Mutating a nanobody against Burkholderia (d)CMP kinase

Target, (d)CMP kinase from Burkholderia (possibly one domain of it): MKVCIVGPSGAGKSTIAMQLARRFNVATHEFDHVYWDMTGAEFVKNSDESMAQAIGNILEQDSWFVEGAYDKRMYPLLVECSLILRVEVSFSVRAVG

Starting nanobody, numbered sequentially along its chain: QVQLQESGGGLVQAGGSLRLSCAASGSTSSIDIYGWYRQAPGKEREFVAGILSSGSTIYADSVKGRFTISRDNDTVYLQMNSLKPEDTAVYYCAAIIIDVGGGGTVYDYWGQGTQVTVSS

A model of the two together, with the target as the first chain:
């Protein structure tokens, strides 16, 4: 089971990812951790090689959940997903309905 | 809006096989994931197997290679082979609906459960 959860910041991606991970005991991955080295005092963009390695490590697993902003760098993960969840900041759609 | 009814539980000897069924009714087109869970006496409910509407599957490590989840329309099956006494539990069918609007919400619907007892 391979799930990608995409949407803008604050849309509920991490909440959905966590709720699904608990139900299935599957590792969740934040794409920001693939893109940024967050181990230091300042976030530094990972090299293209480091990003490819991190994506490759995720793809080697039988099951995974990945959440992040919709970004073409996620494409290798998106093409392997069995389910793509697009999470929206939803109030404007609800107000019309 | 979703109702689930399990069947096929019973008593079986260790090493035996059993097939559980789960019939879904109601708003079944909205279901994103079906699952099987189990709860042994004195333990928390644990995940067993899941299937996406697309047919992609996932298994708990304790049942990999022995259990197979499958789906035919609104009926989900759990084929349980090489059963062990530790598989003794009430087995629950679950339906998971993911609402991606409004900050994201995950809804669970549960069956009443079916008893599986594996004797040594």
């Amino acid at each position: 089971m391979k799930v990608c959860i995409v949407g803008p910041s604050g849309a509920g991606k991490s909440t959905i990812a966590m709720q699904l991970a608990r139900r299935f005991n599957v590792a969740t991955h934040e794409f920001d951790h693939v893109y940024w080295d967050m181990t230091g005092a300042e976030f530094v963009k990972n090299s293209d090689e480091s990003m490819a390695q991190a994506i490759g490590n995720i793809l080697e697993q039988d099951s995974w959940f990945v959440e992040g902003a919709y970004d073409k760098r996620m494409y290798p993960l998106l093409v392997e997903c069995s389910l793509i969840l697009r999470v929206e900041v939803s109030f404007s759609v609800r107000a019309v309905g | 809006q979703v109702q689930l009814q399990e069947s096929g539980g019973g008593l079986v000897q260790a090493g035996g096989s059993l097939r559980l069924s789960c019939a879904a009714s109601g708003s079944t087109s909205s279901i994103d994931i079906y699952g099987w869970y189990r709860q042994a006496p004195g333990k928390e409910r644990e995940f067993v197997a899941g299937i996406l509407s697309s047919g992609s599957t996932i298994y708990a490590d304790s049942v990999k290679g022995r259990f197979t989840i499958s789906r035919d329309n609104d009926t989900v099956y759990l084929q349980m082979n090489s059963l062990k006494p530790e598989d003794t539990a009430v087995y629950y069918c679950a339906a998971i609906i993911i609402d991606v609007g409004g900050g994201g919400t995950v809804y669970d619907y549960w069956g009443q459960g079916t008893q599986v007892t594996v004797s040594s």

All structures and effects on binding described here are computed predictions, not measurements.

1. Q: The starting nanobody is the first template. What happens to binding in the S56→M variant? A: It likely goes down. In CDR2, S56 hydrogen-bonds to target S82, whereas the methionine variant cannot be placed reliably on the target. A long, greasy side chain is probably a poor substitute for that small hydroxyl.

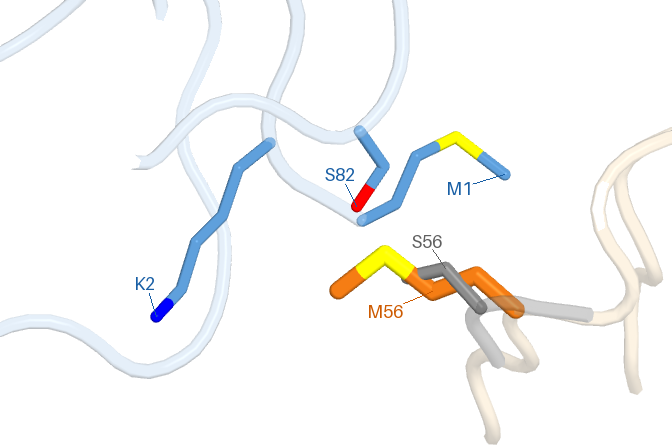
S56→M beside target M1, K2 and S82, with the old side chain gray, the new one orange and target residues blue. Here and below, any dashes link polar atoms that lie close in one sampled model; the text goes by what most predictions agree on, which may be fewer bonds.

2. Q: Does S56→F + G103→D bind less or more avidly than the template? A: Less avidly, by prediction, and its placement is uncertain. Phenylalanine cannot make the serine's hydrogen bond. G103, in CDR3, grazes target A11, G12, E88 and S90, so an aspartate there might be repelled by E88. Either mutation could be responsible.

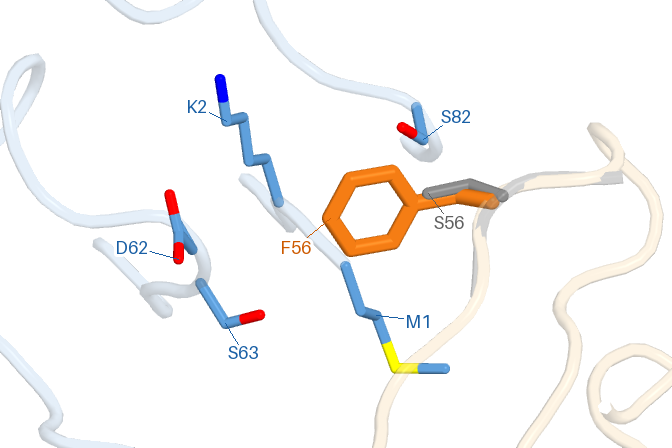
S56→F, overlaid on the template's pose, near target M1, K2 and S82.

3. Q: My budget covers only variants that improve binding. Does L52→Y + G103→D qualify? A: It doesn't; predicted binding falls sharply, and no dependable pose emerges. L52, in CDR2, nestles against target M1, S82 and L83, where tyrosine may be too bulky. The accompanying aspartate prevents a firm attribution.

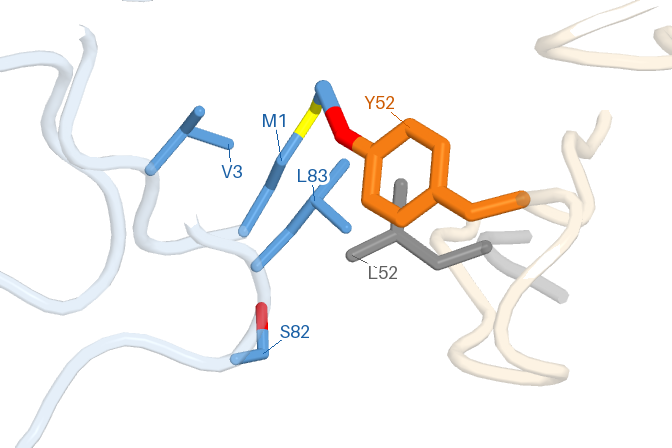
L52→Y with target M1, V3, S82 and L83.

4. Q: Imagine the template changed only by I33→L + S56→T. How would its affinity compare? A: Predicted affinity is much lower, with no trustworthy pose. I33, in CDR1, rests on target F24, and S56 bonds to target S82. Both mutations preserve chemistry but alter branching, so shape may matter at one site or both.

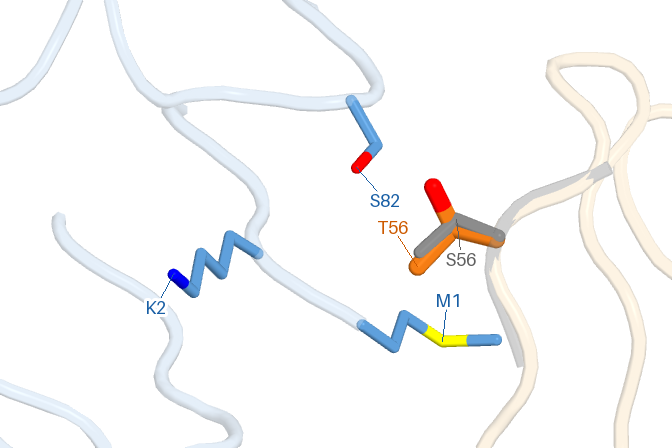
S56→T, overlaid on the template's pose, near target M1, K2 and S82.

5. Q: Does S56→D + I58→P make a better or a worse binder? A: Neither; it is predicted to stay comparable. D56 keeps the hydrogen bond to target S82 and presses against that residue. In CDR2, I58 touches target M1, F24 and V26, but proline reaches only M1, and binder T57 loses its backbone bond to M1. A gain and a loss may be cancelling.

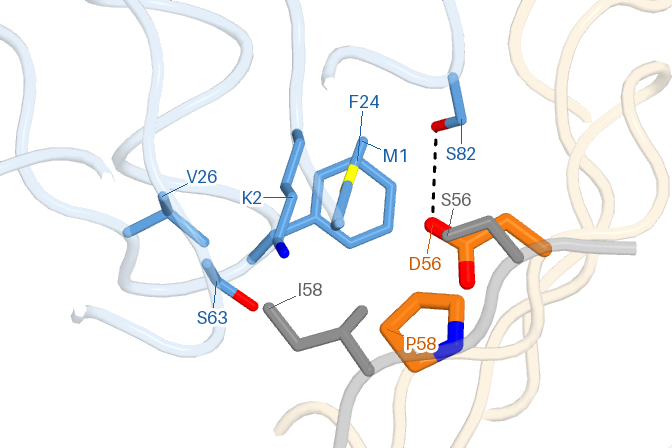
S56→D + I58→P among target M1, K2, F24, V26, S63 and S82.

6. Q: What happens to binding with S56→D + G101→R? A: It likely goes up, and this variant becomes the template. D56 retains the bond to target S82 and adds hydrogen bonds to the backbone of target M1 and K2, as suits a carboxylate. In CDR3, R101 brushes target E88, where glycine had no lasting contact, though some other CDR3 contacts drop away. The aspartate looks the likelier contributor, but it is not isolated.

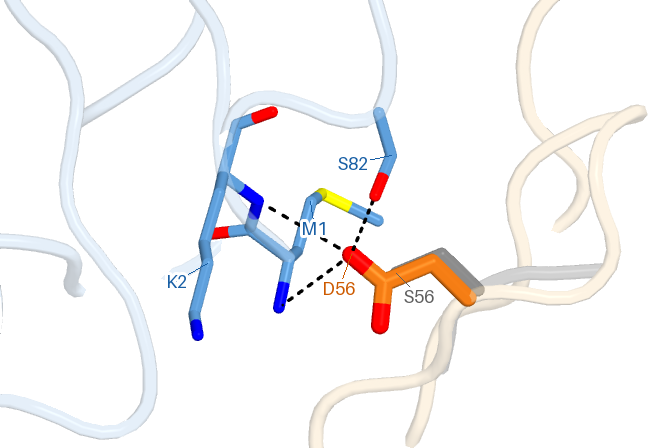
S56→D with target M1, K2 and S82.

7. Q: Does L52→P bind less or more avidly than the template? A: About equally avidly, as modelled. Proline keeps leucine's contact with target M1 but gives up S82 and L83. Binder I33 now reaches target M1 and binder S54 reaches target S82, which may compensate. The template is unchanged.

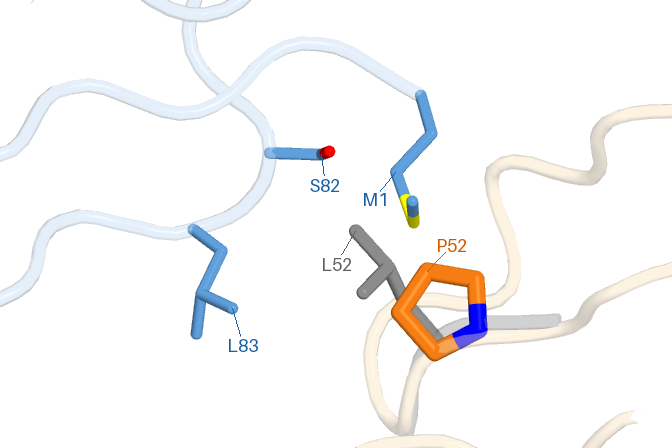
L52→P with target M1, S82 and L83.

8. Q: If only improvements earn a place in the budget, does D56→I qualify? A: It doesn't; computed binding drops steeply. Isoleucine still touches target S82 but forfeits the aspartate's hydrogen bonds to M1, K2 and S82. Binder T57 also loses its backbone bond to target M1. This single mutation suggests that polar bonding here anchors CDR2.

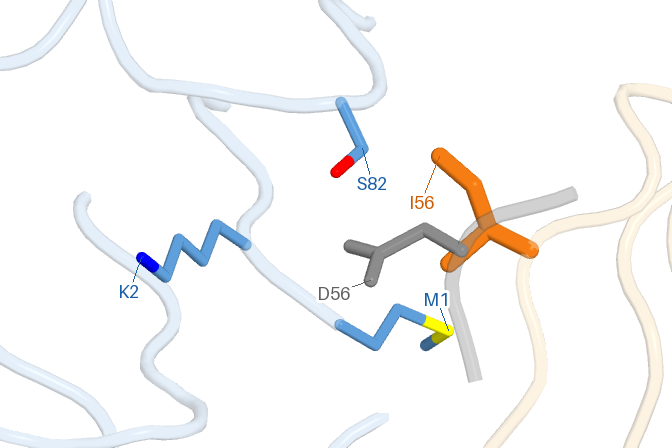
D56→I with target M1, K2 and S82.

9. Q: Suppose the template gains S53→R + I58→K. How would its affinity compare? A: Higher affinity is predicted, and both CDR2 mutations are carried forward. R53 lies against target L83, where serine had no stable partner. K58 keeps isoleucine's contacts with target M1 and V26 but not F24 or S63, while binder S54 gains a hydrogen bond to target S82. The long side chains may pack through their carbon stems while leaving their charges exposed; their separate contributions are unknown.

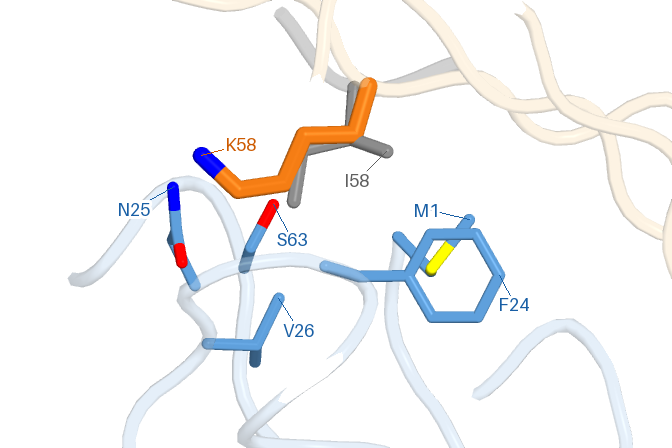
I58→K with target M1, F24, N25, V26 and S63.

10. Q: Would G102→Y + V106→W give a better or a worse binder? A: A worse one, by prediction. In CDR3, G102 makes a backbone bond with target E88, whereas tyrosine only skims target E88 through F91 and binder G103 takes over the bond. W106 adds target L20 to valine's Q19 and R23, but binder I98 loses L20. The large rings may displace useful packing.

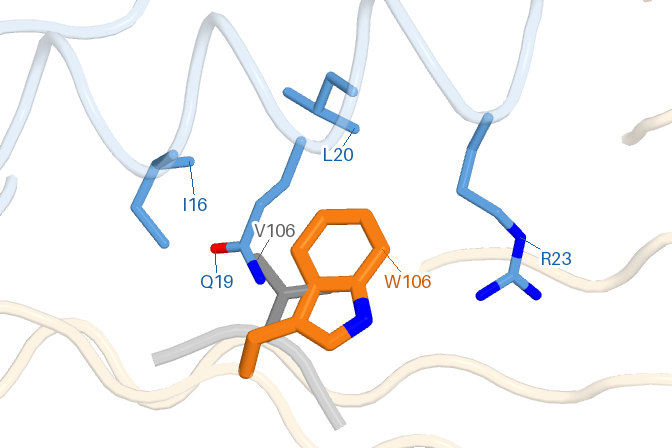
V106→W with target I16, Q19, L20 and R23.

11. Q: What happens to binding in the D99→S + D108→E variant? A: It likely goes down. In CDR3, serine loses the faint touch of D99 on target I16. E108 preserves the salt bridge to target R23 and lies against it, while binder V106 loses R23. Binder R101 even gains a salt bridge to target E88, so the contacts do not clearly explain the decline.

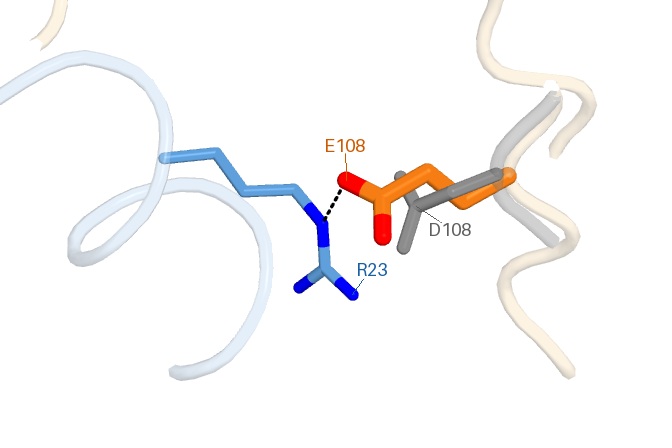
D108→E with target R23.

12. Q: Does D56→V bind less or more avidly than the template? A: Less avidly, the prediction says. Valine touches target S82 but cannot replace the carboxylate's hydrogen bonds to M1, K2 and S82, and binder R53 slips off target L83. As with isoleucine, nonpolar contact seems insufficient here.

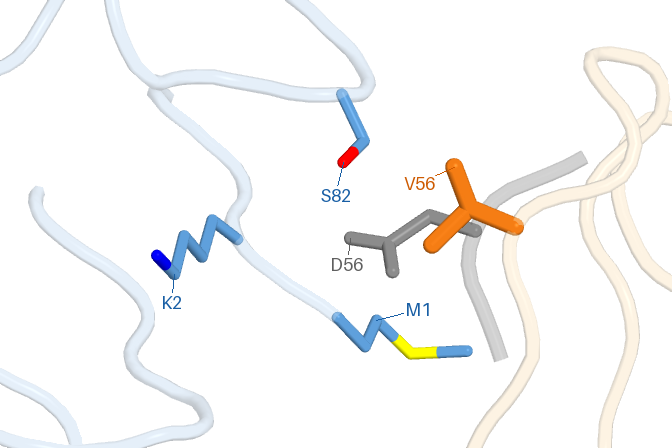
D56→V with target M1, K2 and S82.

13. Q: With funds only for improved binders, does S29→F + D56→V qualify? A: It doesn't; predicted binding is far weaker. Valine again sacrifices the aspartate's hydrogen bonds, and binder L52 and R53 both leave target L83. Neither serine nor phenylalanine at CDR1 position 29 holds a contact, so any added harm from F29 is presumably indirect.

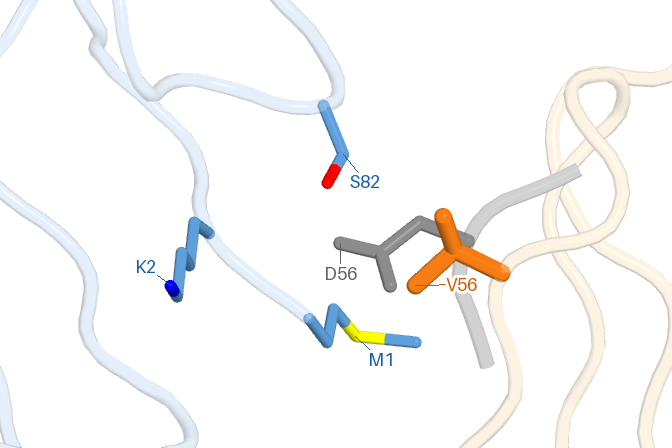
D56→V, in the double mutant, with target M1, K2 and S82.

14. Q: Picture a nanobody differing from the template only by I33→A. How would its affinity compare? A: It is predicted to be higher, and A33 joins the template. Alanine still meets target F24, and framework residue F47 gains target N25, although binder D56 loses its bond to the backbone of target M1 and other CDR2 contacts thin out. The smaller side chain may ease crowding around F24, but the contacts alone do not establish that.

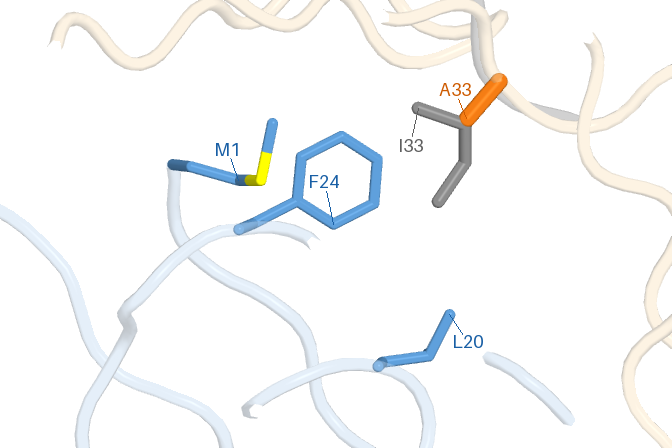
I33→A with target M1, L20 and F24.

15. Q: Is L52→Y + D99→H a better or a worse binder? A: A much worse one, as computed. Tyrosine adds target V3 and F24 to leucine's M1 and L83, but the nanobody shifts and its S54 lets go of target S82. H99, like the aspartate, merely grazes target I16. Crowding by tyrosine would fit both Y52 variants, although each carries a second mutation.

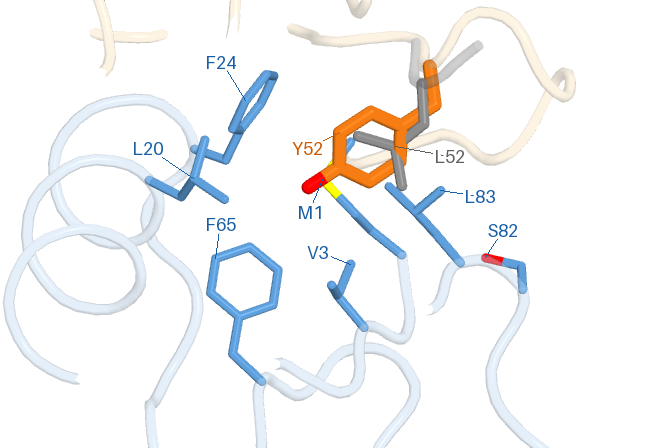
L52→Y with target M1, V3, F24, S82 and L83.

16. Q: What happens to binding with V100→L + V106→I? A: It likely stays put, so the template stands. In CDR3, L100 keeps the backbone bond with target E88 and adds contact with L85, R86 and V87. I106 extends from target Q19 and R23 to I16 and L20, but valine's backbone bond to Q19 disappears and binder I98 loses I16. The extra packing may simply offset those losses.

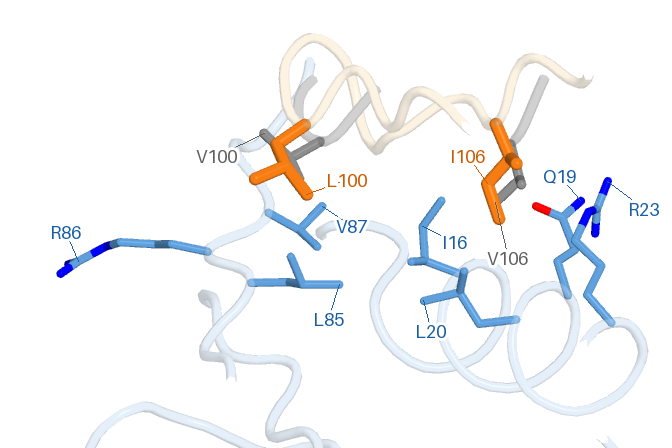
V100→L + V106→I with target I16, Q19, L20, R23 and L85 through V87.

17. Q: Does G104→R bind less or more avidly than the template? A: About equally avidly, by prediction, and it is not kept. This CDR3 glycine only skims target A11, T15 and I16. Arginine hydrogen-bonds to the backbone of target A11 and E88 and leans on V87 and S90. The cost of ordering a flexible side chain may cancel these gains.

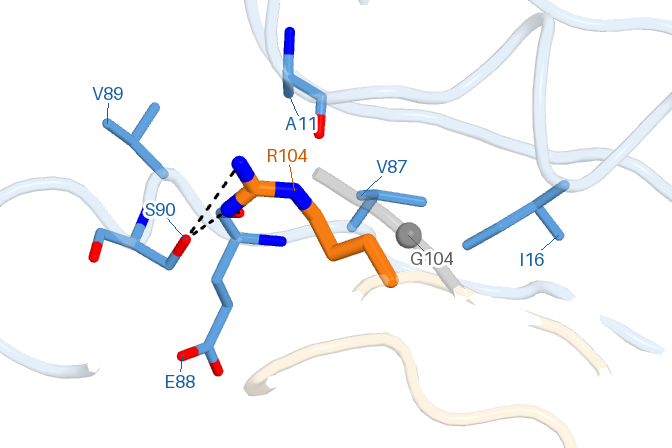
G104→R with target A11, I16, V87, E88 and S90.

The best design is the variant from question 14, carrying I33→A + S53→R + S56→D + I58→K + G101→R. It is predicted to bind far better than the starting nanobody, with a confidently modelled interface.

Final sequence: QVQLQESGGGLVQAGGSLRLSCAASGSTSSIDAYGWYRQAPGKEREFVAGILRSGDTKYADSVKGRFTISRDNDTVYLQMNSLKPEDTAVYYCAAIIIDVRGGGTVYDYWGQGTQVTVSS

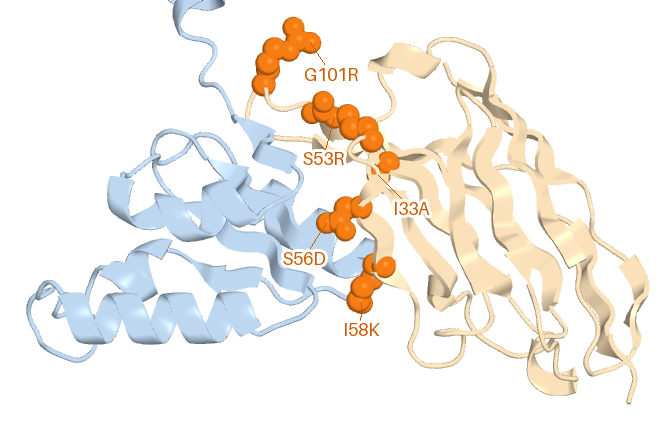
The final complex, with the target pale blue, the nanobody pale orange and side chains that differ from the start as orange spheres.

Against this target, the predictions favor a CDR2 anchored at target M1, K2 and S82. The clearest preference is for a compact hydrogen-bonding side chain at binder position 56, with aspartate outperforming isoleucine and valine. Binder S54 and the T57 backbone support it, and leucine or proline suits position 52. Arginine at 53 and lysine at 58 are favored as a pair; in the final model R53 meets target L83, and K58 bonds to the backbone of target F24 and N25.

Around target F24, the predictions favor a small alanine at binder position 33, alongside F47 and I96. In CDR3, the best design keeps mid-sized aliphatic residues, with I98 against target I16, L20 and L85, and V106 against target Q19 and R23. Binder D108 supplies a salt bridge to target R23, and the V100 backbone pairs with target E88.

The predictions disfavor nonpolar residues at binder position 56. Less certainly, since they come only in combinations, they disfavor tyrosine at 52, aspartate at 103 and large rings at 102 and 106. Added contacts alone do not reliably raise predicted affinity.